# Changing a nanobody against a HIRAN domain-containing protein

The target was a HIRAN domain-containing protein from Pseudomonadota: MNRRSFLSTLTALLGAGGASAATLSLGGQSNTEHRIELLRSPIAGFQYHDGETVWSQLRVADALQLIREADNVHDPRAVRVEWQGHILGYVPRLDNATISYLLDHQQNLQAYITALEESRNPWQRVTFTVHLAT

The starting nanobody, numbered sequentially along the chain: QVQLQESGGGLVQAGGSLRLSCAASGSIYSILFMGWYRQAPGKQREFVAISSDTYNNAAGSVKGRFTISRDNAKNTVYLQMNSLEPEDTAVYYCNVVDGGKRYWGQGTQVTVSA

Computed backbone of the complex, before any changes:
């Protein structure tokens, strides 16, 4: 459902990051760091990994680790999603080009769980966001 | 190092409204999320709502009735609870994620009478 729209948001926001004249709502964030939302996405492949084993321990706002799998033979842009060392799945293939590129260029990406649902549909179990921290 | 001060709980009749507040203070580094969980007697603590710089979200059971908002200048999160039902009776806990660390408030009781 959410796959395509948020990757294009990075390009527009980063290119328009001219907070100079516009003073966008990002400038309304009074804390010390600015964060640019890159992606809101379900975890792909949740049913094939450790998610059910740790399900009762997952909480909204938990941090996720994004692990680049450049040697993945099925997808050279693969980005694995982990929670406290447990594999939950992957950034969806349709959404991973920008994420993998930024990781390969050592940019500071932060990922967090934003929704958890009981569902027979694995695509509805965990939703997460990825932010570029500047 | 982060301290949380909740307020706004109490007793209200079904159909009524309450507004919860939670102010974060102390050694704040960078608040990522502020939100609310609740725990009814005999049940596990459950997610209610969360707010960040870029989005808000609420549990399906309270969507349309509960609204979360933040005042970043005061490091304060609010939960506006409308159309309260007896099933909303619980201790409501403020939850803050700052610098990757999760902090909990002591909780405030909300009781909704028929």
């Amino acid at each position: 459902m959410n796959r395509r729209s948020f990757l294009s948001t990075l390009t527009a926001l980063l290119g328009a990051g001219g907070a100079s004249a516009a003073t966008l709502s990002l400038g309304g964030q009074s804390n010390t760091e600015h964060r640019i939302e890159l992606l809101r996405s379900p975890i792909a492949g949740f049913q094939y990994h450790d998610g059910e084993t740790v399900w009762s321990q997952l909480r909204v706002a938990d941090a996720l680790q994004l692990i680049r799998e450049a040697d993945n033979v099925h997808d050279p842009r693969a980005v694995r999603v982990e929670w406290q060392g447990h594999i939950l799945g992957y950034v969806p293939r349709l959404d991973n080009a920008t994420i993998s590129y930024l990781l390969d260029h050592q940019q500071n990406l932060q990922a967090y769980i934003t929704a958890l649902e009981e569902s027979r549909n694995p695509w509805q179990r965990v939703t997460f966001t990825v932010h570029l921290a500047t | 190092q982060v301290q949380l001060q909740e307020s706004g709980g109490g007793l209200v009749q079904a159909g009524g409204s309450l507004r919860l507040s939670c102010a974060a203070s102390g050694s704040i580094y960078s608040i990522l999320f502020m939100g609310w969980y609740r725990q009814a007697p005999g049940k596990q603590r459950e997610f209610v709502a969360i707010s960040s710089d870029t989005y808000n979200n609420a549990a399906g059971s309270v969507k349309g009735r509960f609204t979360i908002s933040r005042d970043n200048a005061k490091n304060t999160v609010y939960l506006q609870m409308n159309s309260l039902e007896p099933e909303d009776t619980a201790v409501y806990y403020c939850n803050v994620v700052d610098g990757g660390k999760r902090y909990w408030g002591q909780g405030t009781q909300v009781t909704v009478s028929a």

All structures and effects described here are a model's predictions, plausible but not verified by measurement.

Design 1. The changes were L32V+T54F. In CDR1, L32 had packed against target R35 and Y112; in CDR2, T54 had hydrogen-bonded to target E37 and, through its backbone, to target R40. Here the prediction was that the variant bound much better, and it became the template, the basis for further changes. V32 kept only target Y112, while F54 lay against target R35, I36, E37 and H131. Binder Y29 gained packing on target E33, and binder R102 lost its packing on target R59. A broad ring covering the target's strands plausibly outweighed the lost hydrogen bonds, although L32V may also have contributed.

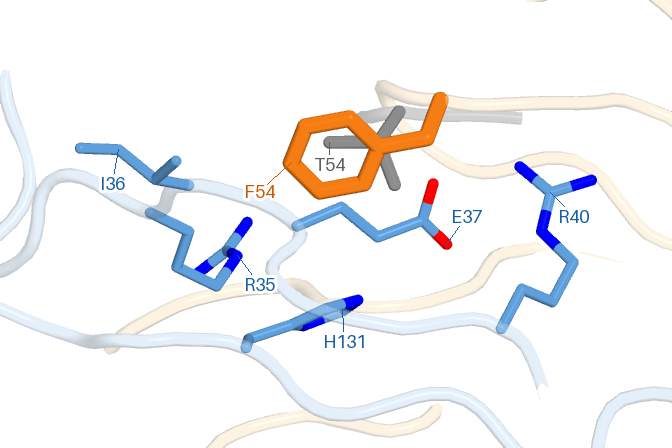
T54F beside target R35, I36, E37, R40 and H131, with the old side chain gray, the new one orange and target residues blue. In every panel, a dashed line is a polar contact in that particular model; the text follows the consensus of the predictions, so the two can differ.

Design 2. Y29L+S30R altered CDR1, where both old residues had packed against and hydrogen-bonded to target E33, and S30 had also bonded to target R35. With these changes made, the nanobody was expected to bind far worse than the template. L29 found no lasting contact. R30 formed a salt bridge with target E33 but sat close to the positive target R35, and binder I31 lost its backbone bond to that arginine. Repulsion and lost hydrogen bonds probably cost more than the salt bridge repaid.

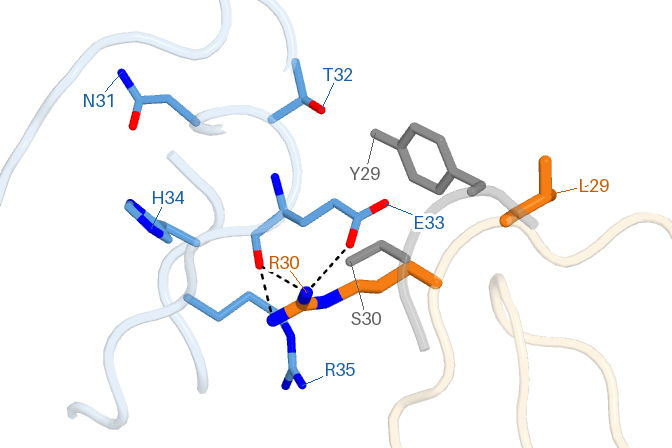
Y29L+S30R beside target residues N31 to R35.

Design 3. I28N+F54N+R102D touched all three CDRs. I28 had only grazed target N31, and F54 had covered the strand patch around target I36. R102, in CDR3, had held a target loop through a hydrogen bond to the V60 backbone, packing on A61 and a salt bridge with D62. Carrying these changes, the nanobody was predicted to be a much weaker binder than the template. The model could not place it reliably. Losing the ring and putting an acid near target D62 were both plausible causes.

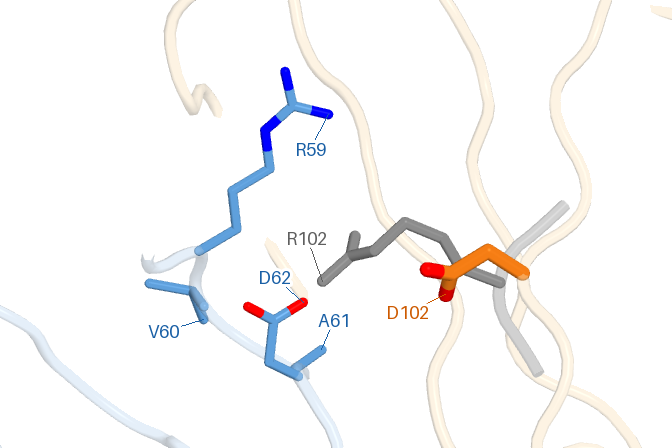
R102D, overlaid on the earlier pose, beside target R59, V60, A61 and D62.

Design 4. R102W alone replaced the arginine that held target V60, A61 and D62. Set against the template, the variant was a far weaker binder in the model, and no dependable pose emerged. Tryptophan offers ample surface but is rigid and uncharged, so this loop probably needed the reach and positive charge of arginine.

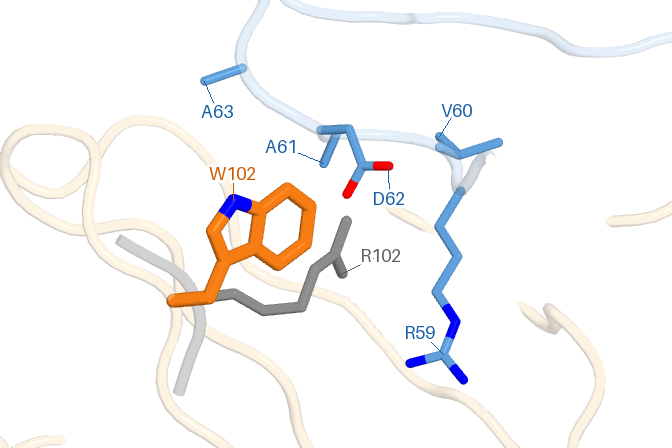
R102W, overlaid on the earlier pose, beside target residues R59 to A63.

Design 5. D53E lengthened the CDR2 acid that had formed a salt bridge with target R35. Against the template, the variant roughly tied on predicted affinity, and it was not kept. E53 made the same bridge, while binder Y29 lost its packing on target E33. The flexible target arginine could apparently meet an acid of either length.

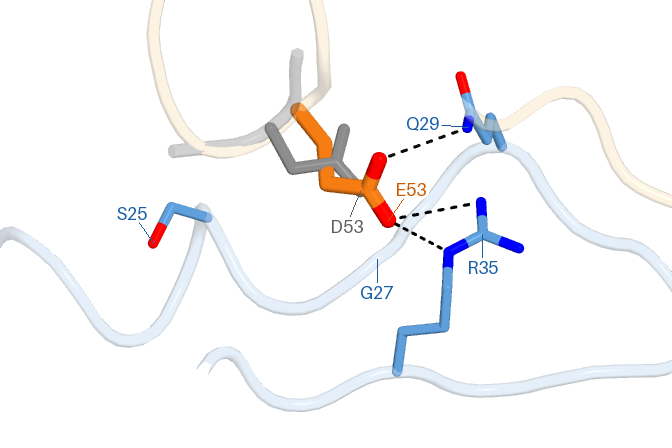
D53E beside target S25, G27, Q29 and R35.

Design 6. F54M+Y55K replaced two neighboring CDR2 rings. F54 had rested on target R35, I36, E37 and H131, and Y55 on target R40 and T114. This variant, as modelled, bound much worse than the template and had no trustworthy pose. Methionine may have been a poor substitute for a flat ring, and lysine may have been repelled by target R40, but the two effects could not be separated.

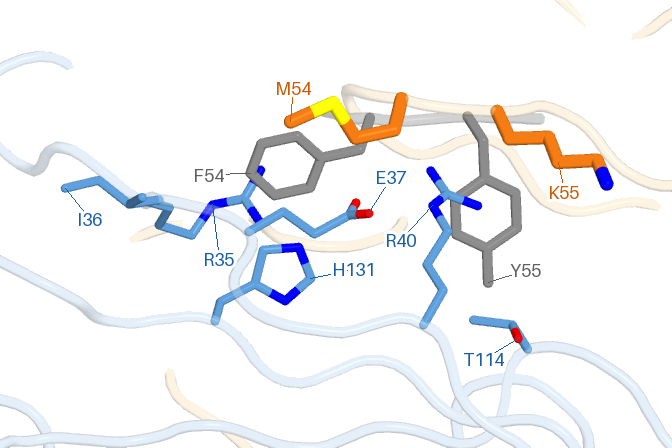
F54M+Y55K beside target R35, I36, E37, R40, T114 and H131.

Design 7. I50Y+F54H changed the CDR2 isoleucine that packed on target V60 and A61, along with the phenylalanine on the strand patch. Once both were made, binding was expected to be far poorer than the template's. The nanobody shifted: Y50 touched target V60 and T114, and H54 reached only target E37 and H131. The bulkier tyrosine may have displaced the binder, or the smaller, more polar ring may have covered too little.

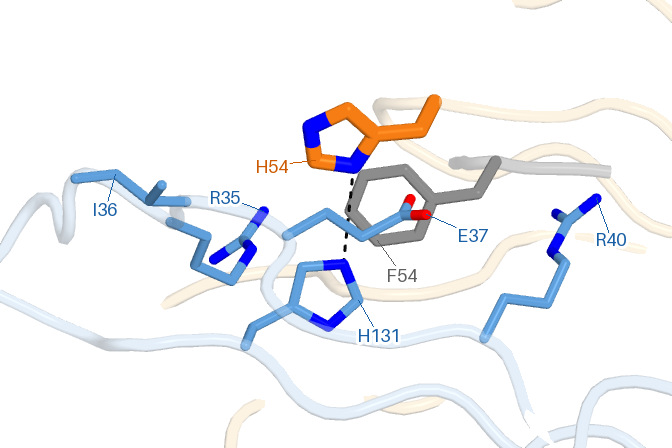
F54H beside target R35, I36, E37, R40 and H131.

Design 8. I31V+D53M+F54L changed three residues that met target R35: I31 through a backbone hydrogen bond, D53 through its salt bridge and F54 through packing. Carrying them, the nanobody was predicted to bind far more weakly than the template. Its position on the target was uncertain. Removing both the countercharge and the ring probably left that arginine without good partners.

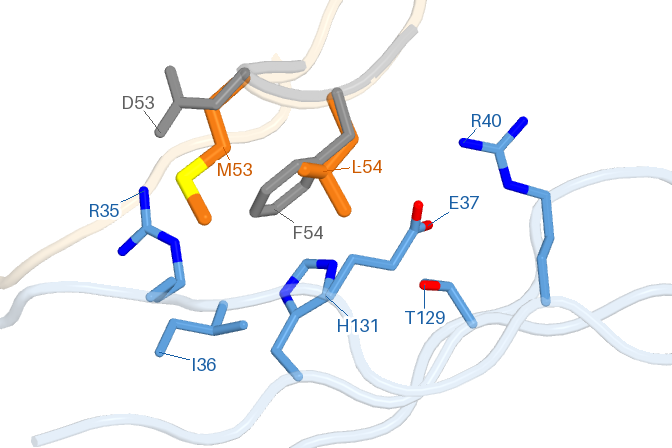
D53M+F54L, overlaid on the earlier pose, beside target R35, I36, E37, R40, T129 and H131.

Design 9. D53E+F54Y+Y55L altered the salt bridge to target R35, the ring on the strand patch and the packing on target R40 and T114. Set beside the template, the variant was a weaker binder by prediction. E53 now scarcely reached target R35, though L55 kept both of the old partners. Y54 packed on target E37 and hydrogen-bonded to the target's R35 backbone and to R40, but left I36 and H131. Since D53E alone had been neutral, the cause probably lay at 54 or 55, perhaps in the hydroxyl redirecting the ring.

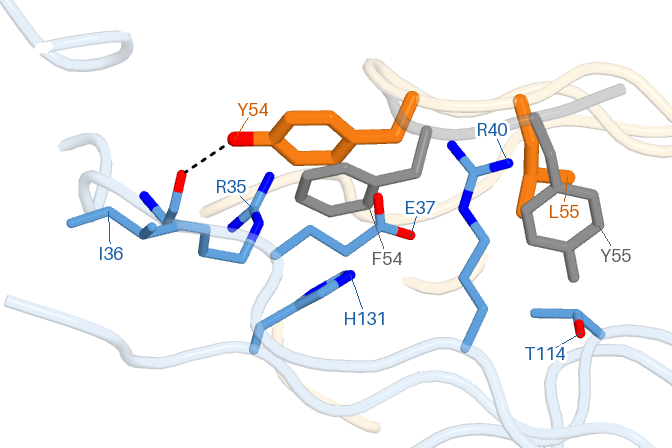
F54Y+Y55L beside target R35, I36, E37, R40, T114 and H131.

Design 10. Y55H put a smaller ring where tyrosine had packed against target R40 and T114. Against the template, the variant won on computed affinity, and it became the new template. H55 packed on the same two residues, so the contacts did not explain the gain. A compact, polar ring may simply have suited this charged surface.

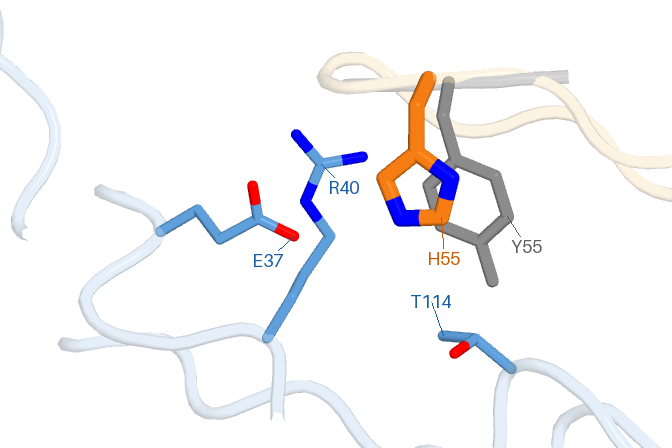
Y55H beside target E37, R40 and T114.

Design 11. The changes were Y29D+N57Y. Y29 had hydrogen-bonded to target E33 and, by a backbone bond, to target S30; N57, in CDR2, had bonded to the backbone of target T114. The prediction here was that the variant bound about as well as the template, which stayed in place. D29 only brushed target S30 and T32, Y57 packed on target T114, and binder I50 lost contact with target A61. Either both changes mattered little, or a gain at one site offset a loss at the other.

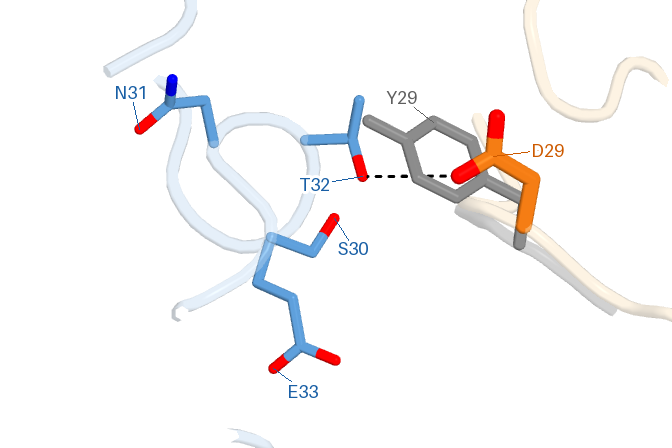
Y29D beside target S30, N31, T32 and E33.

Design 12. Y29L+I31T+F54L replaced the tyrosine bonded to target S30 and E33, the isoleucine whose backbone bound target R35, and the ring on the strand patch. With these changes made, the nanobody was expected to bind much worse than the template. The pose moved, L29 and T31 had no stable partners, and L54 touched only target H131. Binder S30 lost its packing on target E33 and its bond to target R35, while binder R102 traded packing on target A61 for R59. The loosening of CDR1 and the reduced coverage at 54 probably both counted.

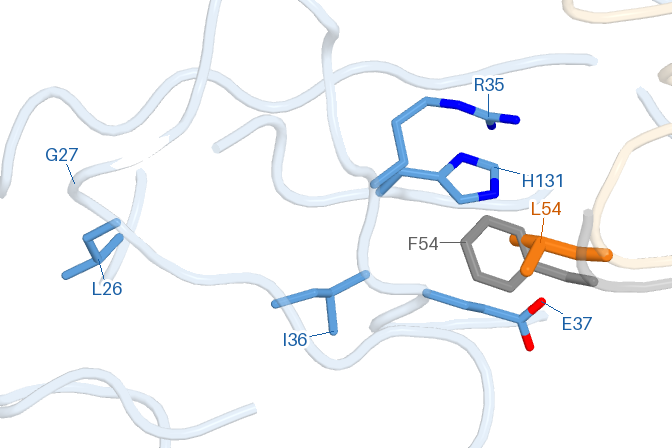
F54L beside target L26, G27, R35, I36, E37 and H131.

Design 13. D53E+N57Y+A58Y all fell in CDR2. D53 had touched target G27 and paired with target R35, N57 had bonded to the target T114 backbone, and A58 had made no lasting contact. Carrying all three, the nanobody was predicted to be a stronger binder than the template, and it took over that role. In a shifted pose, E53 both paired with and packed on target R35, Y57 packed on target T114, and Y58 still had no steady partner. Binder Y29 lost its bond to target E33, and binder I50 its contact with target A61. D53E alone and N57Y alongside Y29D had been neutral, so the gain may have come from the combination or from an indirect effect of Y58.

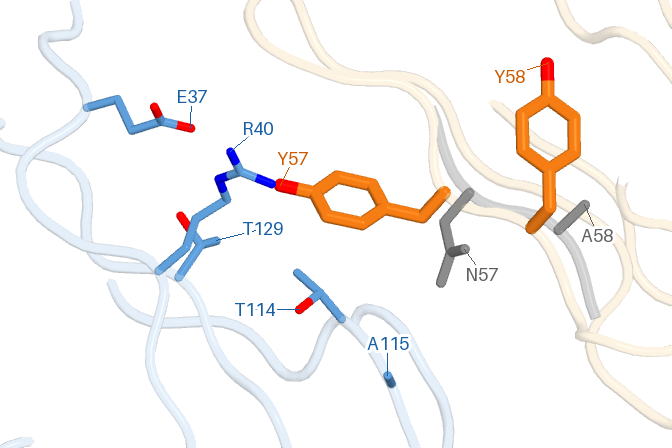
N57Y+A58Y beside target E37, R40, T114, A115 and T129.

Design 14. H55Y restored the original tyrosine where histidine, in the current template, packed against and hydrogen-bonded to both target E37 and R40. Set against the template, the variant was a weaker binder in the model. Y55 kept only the packing on target R40, and binder E53 lost its packing on target R35, although binder Y29 regained its bond to target E33. Histidine can donate and accept hydrogen bonds through its ring nitrogens, which probably let it serve an acid and a base together.

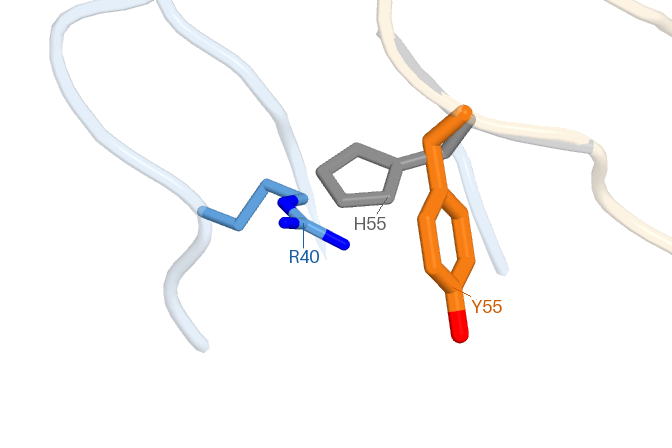
H55Y beside target R40, with the old binder overlaid on the new pose.

Design 15. H55K+R102L replaced the histidine bonded to target E37 and R40 and the arginine holding target V60, A61 and D62. Against the template, the variant lost heavily on predicted affinity, and the model settled on no reliable pose. Leucine could not pair with target D62, and lysine would have brought positive charge near target R40. Either might have been enough.

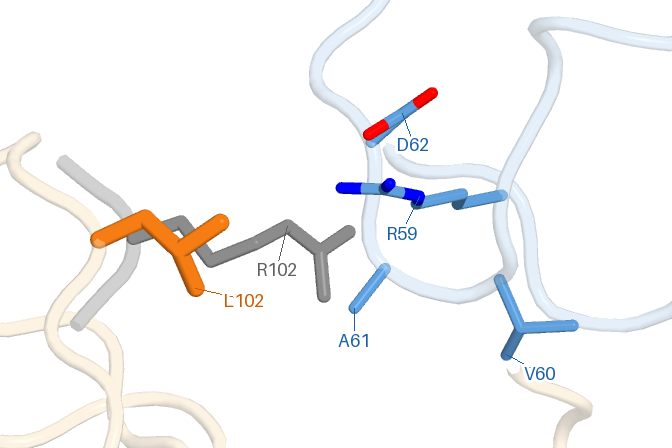
R102L, overlaid on the earlier pose, beside target R59, V60, A61 and D62.

Design 16. S30P replaced the CDR1 serine that had packed on target E33 and hydrogen-bonded to its backbone and to target R35. This time the modelled variant bound worse than the template. P30 kept only the packing, and binder I31 lost its backbone bond to target R35. Proline has neither a hydroxyl nor a backbone NH and restricts the chain, so it probably disrupted this small hydrogen-bond network.

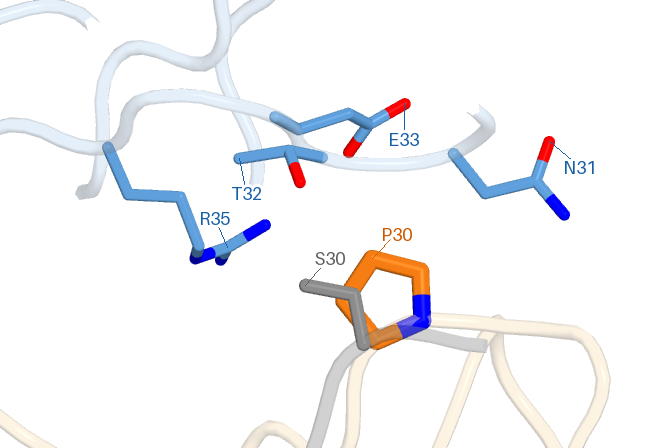
S30P beside target N31, T32, E33 and R35.

Design 17. I31V+Y57S shortened two side chains. I31 had bound target R35 through its backbone, and Y57 had packed on target T114. With both changes made, binding was expected to be weaker than the template's. The pose shifted and binder I50 regained target A61. V31 preserved the backbone bond, whereas S57 hardly reached target T114. Lost packing at 57 was the likelier cause, though it was not tested alone.

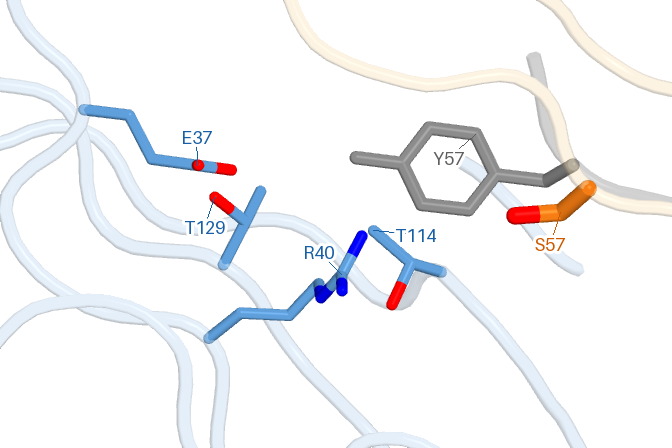
Y57S beside target E37, R40, T114 and T129.

Design 18. H55F placed a nonpolar ring where histidine had packed on and bonded to target E37 and R40. Carrying it, the nanobody was predicted to be a much weaker binder than the template, and it could not be positioned with confidence. Phenylalanine's side chain cannot make those bonds, which suggested that this site needed polarity as well as a ring.

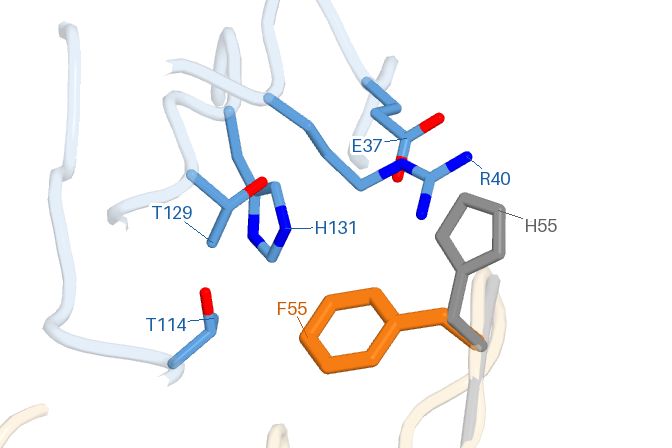
H55F, overlaid on the earlier pose, beside target E37, R40, T114, T129 and H131.

The best overall was design 13, which carried L32V+D53E+T54F+Y55H+N57Y+A58Y. It had a confidently modelled interface and was predicted to bind far better than the starting nanobody.

Its sequence was: QVQLQESGGGLVQAGGSLRLSCAASGSIYSIVFMGWYRQAPGKQREFVAISSEFHNYYAGSVKGRFTISRDNAKNTVYLQMNSLEPEDTAVYYCNVVDGGKRYWGQGTQVTVSA

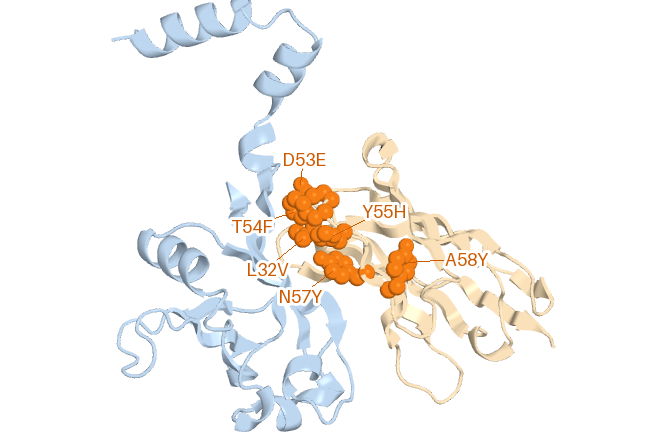
The final complex, with the target pale blue, the binder pale orange and the side chains that differ from the start shown as orange spheres.

On the target's strands, the predictions favored an acid at binder position 53 to pair with target R35, phenylalanine at 54 to cover target R35, I36, E37 and H131, and histidine at 55 to bond with target E37 and R40. Every design that replaced F54 fared worse, though each carried other changes too. Tyrosine at 57, against target T114, had more tentative support, and the role of Y58 remained unexplained.

In CDR1, the predictions favored serine at 30, which together with the I31 backbone supplied hydrogen bonds to target E33 and R35. At the target loop from R59 to D62, they favored arginine at binder position 102. Binder Y37, F47 and I50 also met target V60, and binder V32 and F33 packed on target Y112, but none of these was tested alone.

The clearest things to avoid, by prediction, were proline at 30, phenylalanine or tyrosine at 55, and tryptophan at 102. Combined changes also argued against positive charge beside target R35 or R40, against giving up the ring at 54, and against removing the positive partner of target D62.